# Mutations in an antibody Fv directed at a Cetobacterium glutaredoxin family protein

The surface this Fv covers on its target, a glutaredoxin family protein from Cetobacterium, spans helices, strands and loops, and mixes hydrophobic side chains with charges and exposed backbone. All structures and binding effects described here are computed predictions, however plausible, and none has been measured.

Target sequence: MKIILFTLPTCKYCIPAKELLNDRKDIKIINLESHEELAIKYGIRSVPTLIEERCNEFKSYVGLDQIQEFIKKNTYSKPCCKDN

Starting Fv: VH: QVQLQQPGADLVRPGVSVKLSCKASGYTFTSYNINWVKQRPGQGLEWIGMIRSSDGAKRLSQKFKDKATLTVDKSSSTAYMQLSSPTSEDSAVYYCARFSFLKPDEGYWGQGTLVTVSA VL: DIVLTQSPASLTVSLGQRATISCRASKSFEYVDPPDLEWYQQKPGQPPKLLIYRASNLASGIPARFSGSGSRTDFTLTINPVEADDVATYYCQQGVNPSLTFGGGTKLEIK

Predicted complex (target, then binder):
């Protein structure tokens, strides 16, 4: 499972989103200004957006309020693994 | 130039799974996601889910998680949606689409496939 | 899911007049920048066509008589002046988790 926070430099709510996730070393923060291809890949339509990706599925948390809901779940990233 | 080609119609018997196709052309297929949208006759639009063409990672609407299965075939630049156990409620037009994202005018729609489940 | 409620469900106007279509979201887009709300036009037998993206940006090739506005929970599509080619159903759409959702649609008819 990968966890990625997508941001833009001029984004009003991106600084608070980074601060909420400051302690999370398992979360990668990506500035979309230099990574437009990733916005397309993950279907990013707005910032801040947090993506939680598990194997063949991904879930998005769009905006500061949904990122706060993600934090309440207390979810941590881990390598993708098969169930058998 | 960008095109999403869908068959115009598919007649389906109840309970027999059907697999709908969406063939992409005019762009690099693996660089974009494909979305699927349902529209019943005379009714509005419902998002089913989307699939990342590069590796098949997907996001499904909760309503359709047990009804629809999304796949891609990169070698043919084709996305698929399979409807399991079709009923009359599944009779609809099904669109594939590349939705608009951060940049303007990146949204494209197929012409839709009319699925009719015989009662 | 975020529910989008459009009003009115149908609208009849005279040619050359102004049409106003409302879309209200069940949750505010306050915590995103910009708001992820789109407007689509759909004519019978055709796929939806993008008119407005991110609440207020006119899509390429769309006439300037179409405009969008709004923020938070309340968004508006305006057609001014209305032309015969505008007979269609109009949908708002949002892309906020957990699902993309569409409004119920507004049919525009000409007297």
């Amino acid at each position: 499972m990968k966890i990625i926070l997508f941001t833009l430099p001029t984004c009003k709510y991106c600084i608070p989103a980074k601060e909420l996730l400051n302690d999370r070393k398992d979360i990668k923060i990506i500035n979309l200004e230099s990574h437009e291809e990733l916005a397309i890949k993950y279907g990013i339509r707005s910032v801040p957006t947090l993506i939680e990706e598990r194997c063949n599925e991904f879930k998005s948390y769009v905006g500061l309020d949904q990122i706060q809901e993600f934090i309440k779940k207390n979810t941590y990233s881990k390598p993708c693994c098969k169930d058998n | 130039q960008v095109q999403l080609q869908q068959p115009g119609a598919d007649l389906v018997r109840p309970g027999v799974s059907v697999k709908l196709s969406c063939k992409a052309s005019g762009y690099t297929f693996t660089s974009y996601n494909i979305n699927w949208v349902k529209q019943r006759p005379g009714q509005g639009l419902e998002w089913i889910g989307m699939i990342r063409s590069s590796d098949g990672a997907k996001r499904l609407s909760q309503k359709f998680k047990d009804k629809a299965t999304l796949t891609v075939d990169k070698s043919s630049s084709t996305a698929y949606m399979q409807l399991s156990s079709p009923t009359s409620e599944d009779s609809a037009v099904y669109y594939c689409a590349r939705f608009s994202f951060l940049k303007p005018d990146e949204g494209y729609w197929g012409q839709g496939t009319l699925v009719t489940v015989s009662a | 899911d975020i529910v989008l409620t459009q009003s009115p469900a149908s609208l009849t106007v005279s040619l050359g007049q102004r049409a106003t279509i409302s879309c209200r979201a069940s949750k505010s887009f306050e915590y995103v920048d910009p708001p992820d709300l789109e407007w689509y036009q759909q004519k019978p037998g055709q796929p939806p066509k993008l008119l407005i993206y991110r609440a207020s940006n006119l899509a390429s090739g769309i006439p300037a008589r179409f405009s969008g506005s709004g923020s938070r929970t309340d968004f508006t599509l305006t057609i001014n002046p209305v032309e015969a080619d505008d007979v269609a159903t109009y949908y708002c759409q949002q892309g906020v988790n957990p699902s993309l959702t569409f409004g119920g649609g507004t049919k525009l008819e000409i007297k």

Numbering runs sequentially along each chain. Antibody residues carry a VH or VL prefix, and unprefixed residues belong to the target. Each step mutates the incumbent, the best design so far, and is compared with it.

## Step 1: VH Y32F and VL D33Y

VH Y32 rests against I40, while VL D33 grazes K12 and V47. With both replaced, predicted binding is essentially unchanged, and the incumbent stays. VH F32 still meets I40, suggesting that the hydroxyl is dispensable. VL Y33 reaches L8 and forms a backbone hydrogen bond with V47, without evident benefit.

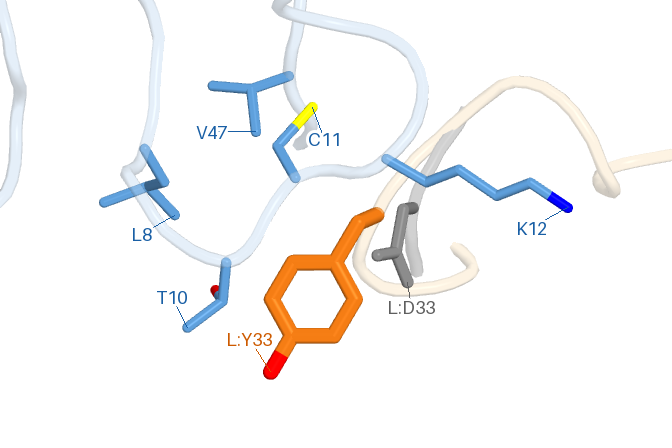
VL D33Y near L8, K12 and V47, with the old side chain gray, the new one orange and target residues blue. The close-ups each come from a single predicted structure, whose polar contacts are dashed; the text counts only contacts that most of the models share.

## Step 2: VH F101Y and VH L102F

In CDR-H3, VH F101 lies across G43, I44 and R45, and VH L102 touches A39. Predicted binding is improved, and this pair is carried forward. VH Y101 keeps only G43, but VH F102 spreads over L8, A39, R45 and S46, and VH K103 settles against E36. Broader burial may help, although neither mutation is isolated.

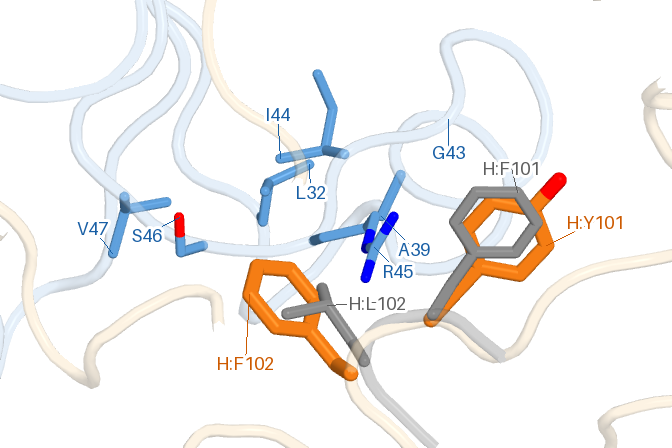
VH L102F and VH F101Y beside A39, G43, R45 and S46.

## Step 3: VH R52H and VL D36R

VH R52 contacts K41 and Y42 and pairs with E53, while VL D36 forms a salt bridge with R45. The mutations leave predicted binding about the same and are not kept. Both salt bridges disappear, and VL R36 brings a like charge to R45. Possibly in compensation, VH D55 gains a salt bridge with K41 and no longer crowds E53.

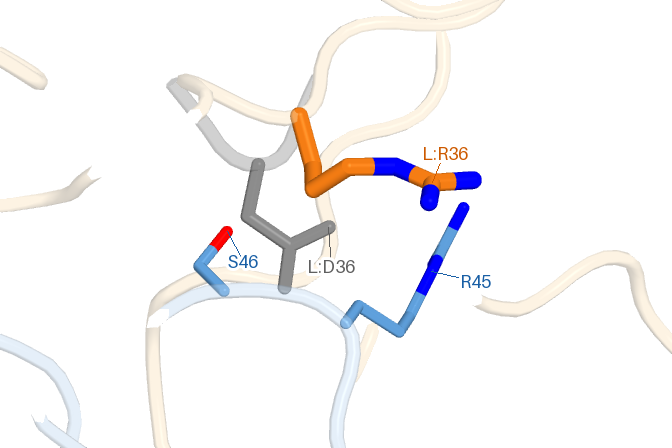
VL D36R beside R45 and S46.

## Step 4: VH K103N and VL N97Q

VH K103 forms a salt bridge with E36, and VL N97 only brushes Q66. Here predicted binding is reduced, so the incumbent stands. VL Q97 remains peripheral, while the shorter, neutral VH N103 scarcely reaches E36. The lost charge pair is the likelier cause.

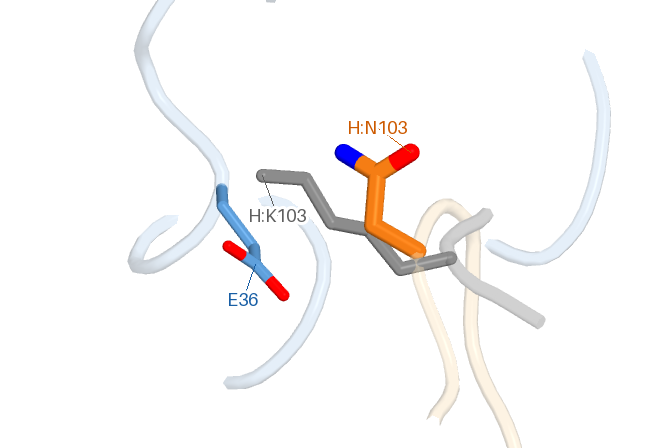
VH K103N next to E36.

## Step 5: VH S31G, VH Y32F and VL D33G

VH S31 skims I40, VH Y32 leans on it, and VL D33 now shares a backbone hydrogen bond with V47. Predicted binding is greatly reduced, and the variant is discarded. It cannot be placed reliably on the target, so its contacts are unknown. Because step 1 tolerates VH Y32F, suspicion falls on the glycines, which may loosen their loops.

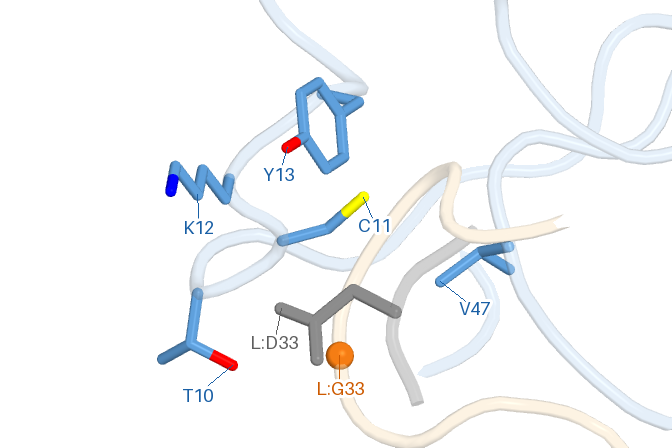
VL D33G near K12 and V47, with the variant laid onto the earlier design's pose.

## Step 6: VH Y32E and VH Y101E

These tyrosines contact I40 and G43, respectively. Replacing them with glutamates gives reduced predicted binding and is not retained. VH E101 still meets G43, but VH E32 nearly loses I40, and VL Q93 drops its hydrogen bond to R45. Carboxylates probably suit this uncharged patch less well than rings do.

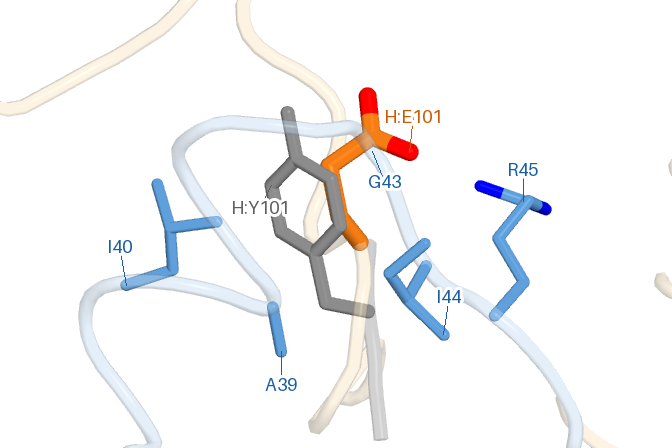
VH Y101E near I40, G43 and R45.

## Step 7: VH K103R, VL Y31G and VL D36N

VH K103 pairs with E36 and VL D36 with R45, while VL Y31 covers Y13, L64 and D65. The incumbent holds, as predicted binding is reduced. VH R103 preserves its salt bridge, but VL N36 does not, and VL G31 keeps only a backbone hydrogen bond with L64. The VL losses may add up.

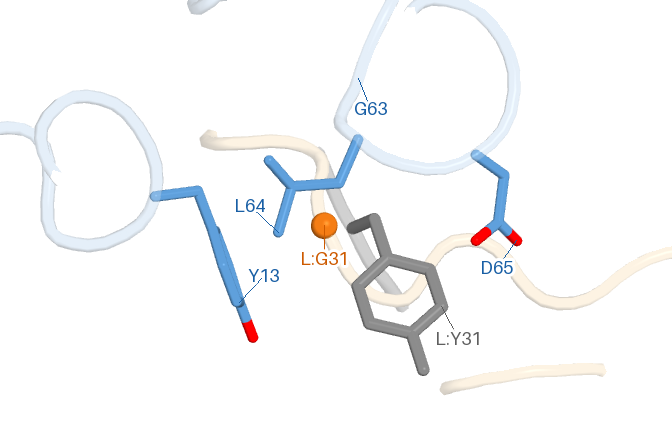
VL Y31G beside Y13, L64 and D65.

## Step 8: VH S31K, VH G56A and VL Y31L

VH S31 grazes I40, the VH G56 backbone hydrogen-bonds to N56, and VL Y31 lies against Y13, L64 and D65. Predicted binding is effectively unchanged, and nothing is adopted. VH K31 stays marginal and VH A56 loses the hydrogen bond. VL L31 reproduces the tyrosine's contacts, so an aromatic ring seems unnecessary there.

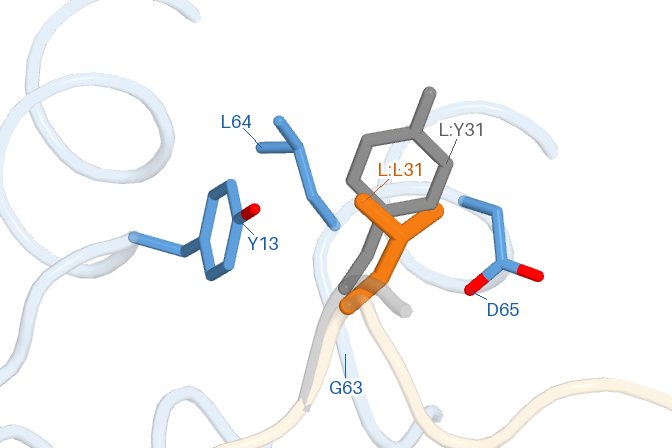
VL Y31L against Y13, L64 and D65.

## Step 9: VL Y31G and VL L100Y

VL Y31 contacts Y13, L64 and D65, whereas VL L100 hardly reaches R45. With predicted binding about unchanged, the incumbent remains. VL G31 again retains just the L64 backbone bond, while VL Y100 comes against R45. Either this gain offsets the loss, or the VL Y31 side chain contributes little.

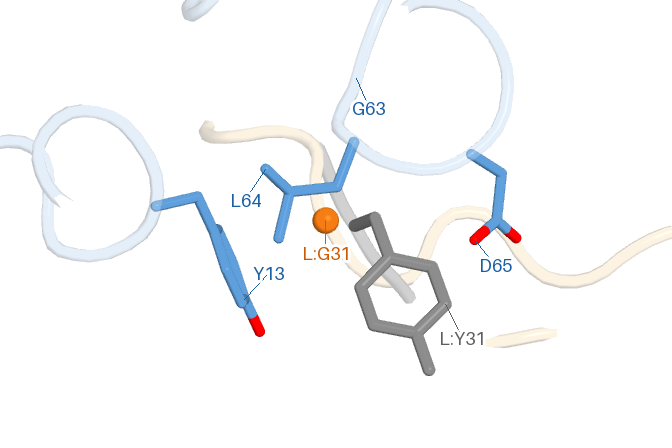
VL Y31G near Y13, G63, L64 and D65.

## Step 10: VL D36T and VL N97K

VL D36 pairs with R45, and VL N97 sits at the edge of Q66. Predicted binding is reduced, and both mutations are dropped. VL T36 touches R45 and S46 without a salt bridge, VL K97 lies along Q66, and VL V96 leaves V62. Either loss could matter, though step 3 shows that the salt bridge is not always required.

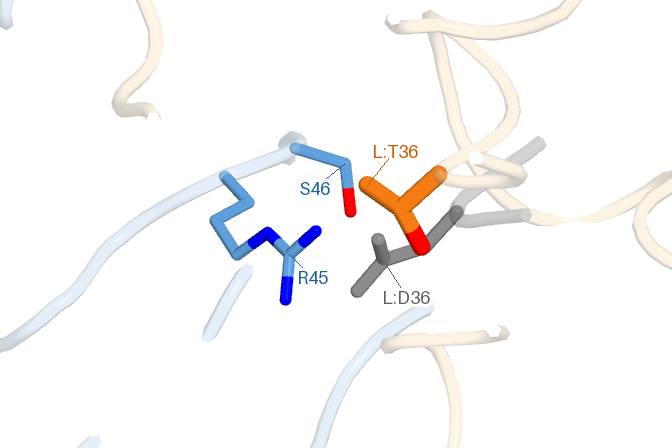
VL D36T next to R45 and S46.

## Step 11: VH A57F and VH R59P

Both CDR-H2 residues contact F58, and the VH A57 backbone hydrogen-bonds to N56. The pair is rejected, with predicted binding reduced. VH F57 still meets F58, but VH P59 and VH M50 do not, and VH K58 loses its backbone bond with N56. Proline, which lacks an amide hydrogen, or the added bulk may distort this backbone pairing.

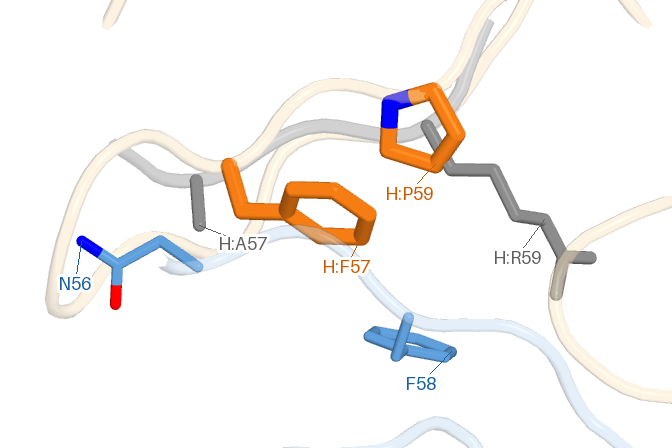
VH A57F and VH R59P near N56 and F58, with the old binder laid onto the new pose.

## Step 12: VL G95V and VL N97P

In CDR-L3, VL G95 brushes R45 and V62, and VL N97 brushes Q66. Predicted binding is reduced, leaving the incumbent in place. VL V95 meets R45, and VL P97 reaches S60, V62 and Q66. However, VL Q93 loses R45, VL V96 loses V62 and VH R59 loses F58, suggesting that a stiffer, bulkier loop displaces its neighbours.

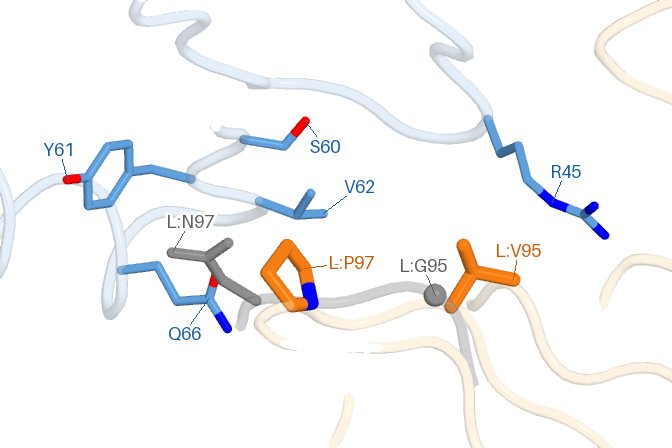
VL N97P and VL G95V among R45, S60, V62 and Q66.

## Step 13: VH N33E, VH Y101F and VL N97D

VH N33 hydrogen-bonds to the K41 backbone, VH Y101 rests on G43, and VL N97 skims Q66. The combination shows reduced predicted binding and is set aside. VH E33 loses the hydrogen bond, plausibly because glutamate cannot donate to a carbonyl. VH F101 shifts to I44 and R45, VL D97 stays peripheral, and the salt bridge from VH K103 to E36 breaks.

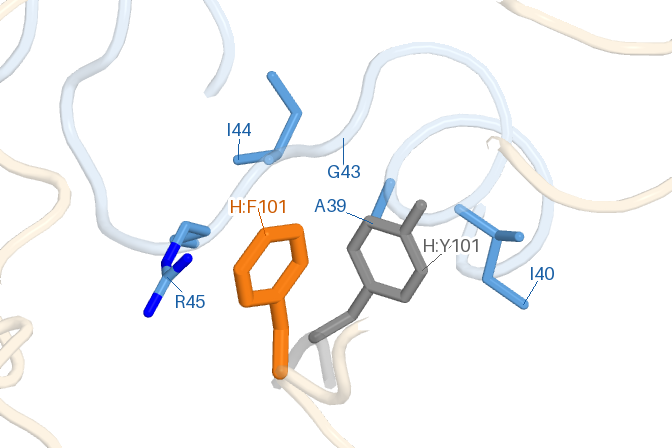
VH Y101F near G43, I44 and R45.

## Step 14: VH Y101F and VL Y31R

VH Y101 touches G43, and VL Y31 covers Y13, L64 and D65. Predicted binding is reduced, so neither change is kept. VH F101 contacts I40 and G43, and VL R31 gains a salt bridge with D65, while VL E30 loses its hydrogen bond to Y13. VH Y101F recurs from step 13, hinting that the hydroxyl helps, though the contacts do not show how.

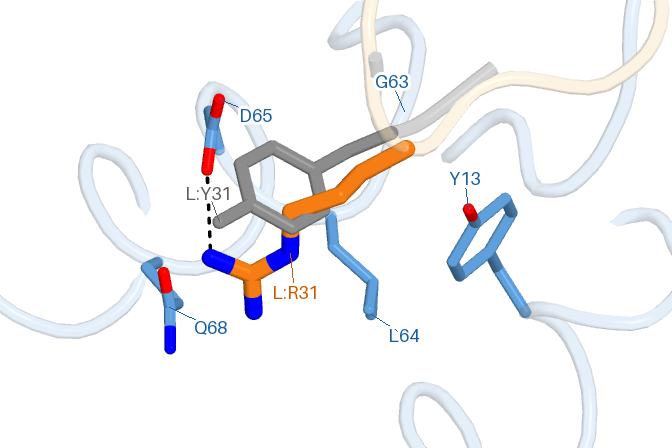
VL Y31R beside Y13, L64 and D65.

## Step 15: VH Y32H and VL N97G

VH Y32 lies against I40, and VL N97 makes slight contact with Q66. Predicted binding is greatly improved, and the variant becomes the incumbent. VH H32 and VL G97 keep the same contacts, which therefore do not explain the gain. Glycine might relieve strain in CDR-L3, but either mutation could be responsible.

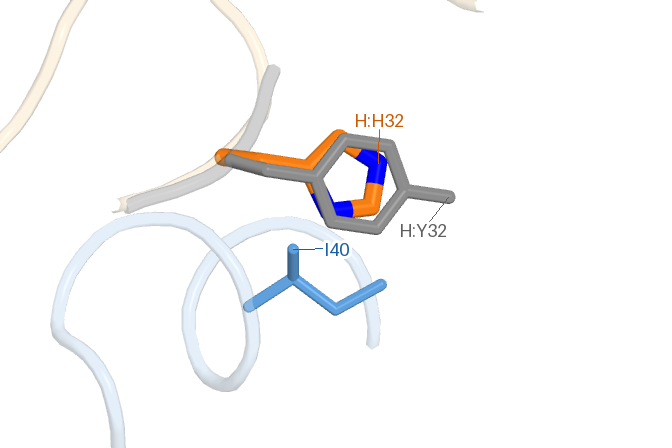
VH Y32H against I40.

## Step 16: VH F102L, VH P104A and VH D105G

VH F102 now contacts L8, L32, A39, I44, R45 and S46, while VH P104 and VH D105 have no lasting target contact. Predicted binding is improved, and all three mutations are kept. The restored VH L102 retains L8, L32 and A39 and adds a backbone hydrogen bond with I44, and VL P34 engages S46. VH A104 and VH G105 remain clear of the target but may let CDR-H3 seat better.

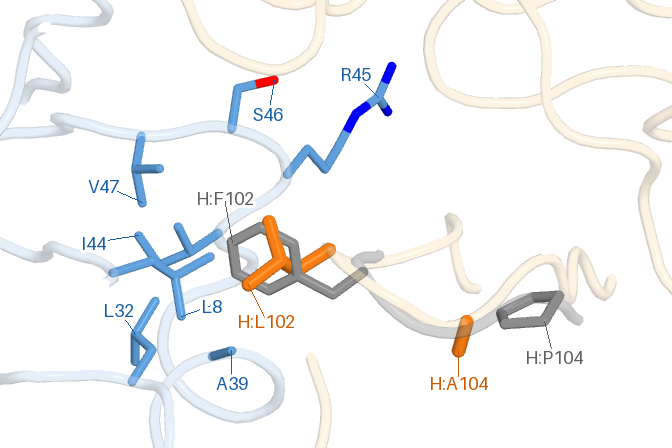
VH F102L and VH P104A with L8, L32, A39 and I44.

## The resulting design and the target's preferences

The best design comes from step 16 and carries VH Y32H, VH F101Y, VH P104A, VH D105G and VL N97G. Its predicted binding is greatly improved over the start, and its interface is modelled with confidence.

Final Fv: VH: QVQLQQPGADLVRPGVSVKLSCKASGYTFTSHNINWVKQRPGQGLEWIGMIRSSDGAKRLSQKFKDKATLTVDKSSSTAYMQLSSPTSEDSAVYYCARFSYLKAGEGYWGQGTLVTVSA VL: DIVLTQSPASLTVSLGQRATISCRASKSFEYVDPPDLEWYQQKPGQPPKLLIYRASNLASGIPARFSGSGSRTDFTLTINPVEADDVATYYCQQGVGPSLTFGGGTKLEIK

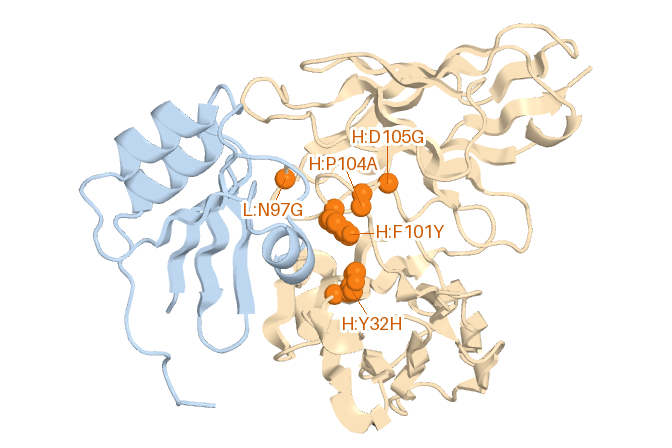
The final complex, with the target pale blue, the binder pale orange and side chains that differ from the start as orange spheres.

The predictions favor rings at VH 32 and VH 101 against I40, and a hydrophobic side chain at VH 102 among L8, L32 and A39. R45 is held by acidic VL D36 and VL E38 and by VL Q93. Backbone hydrogen bonds link VH N33 to I40 and K41, CDR-H2 to N56 and F58, and CDR-L1 to S46, V47 and L64. The side chain at VL 31 appears more negotiable. The best design has glycine at VL 97 and a basic VH 103, although that residue's salt bridge with E36 is absent from the final model.

The predictions disfavor glutamates near I40 and G43, prolines with bulkier neighbours in CDR-H2 or CDR-L3, and glycines at VH 31 and VL 33 together. Since every step combines mutations, these single-position preferences remain inferences.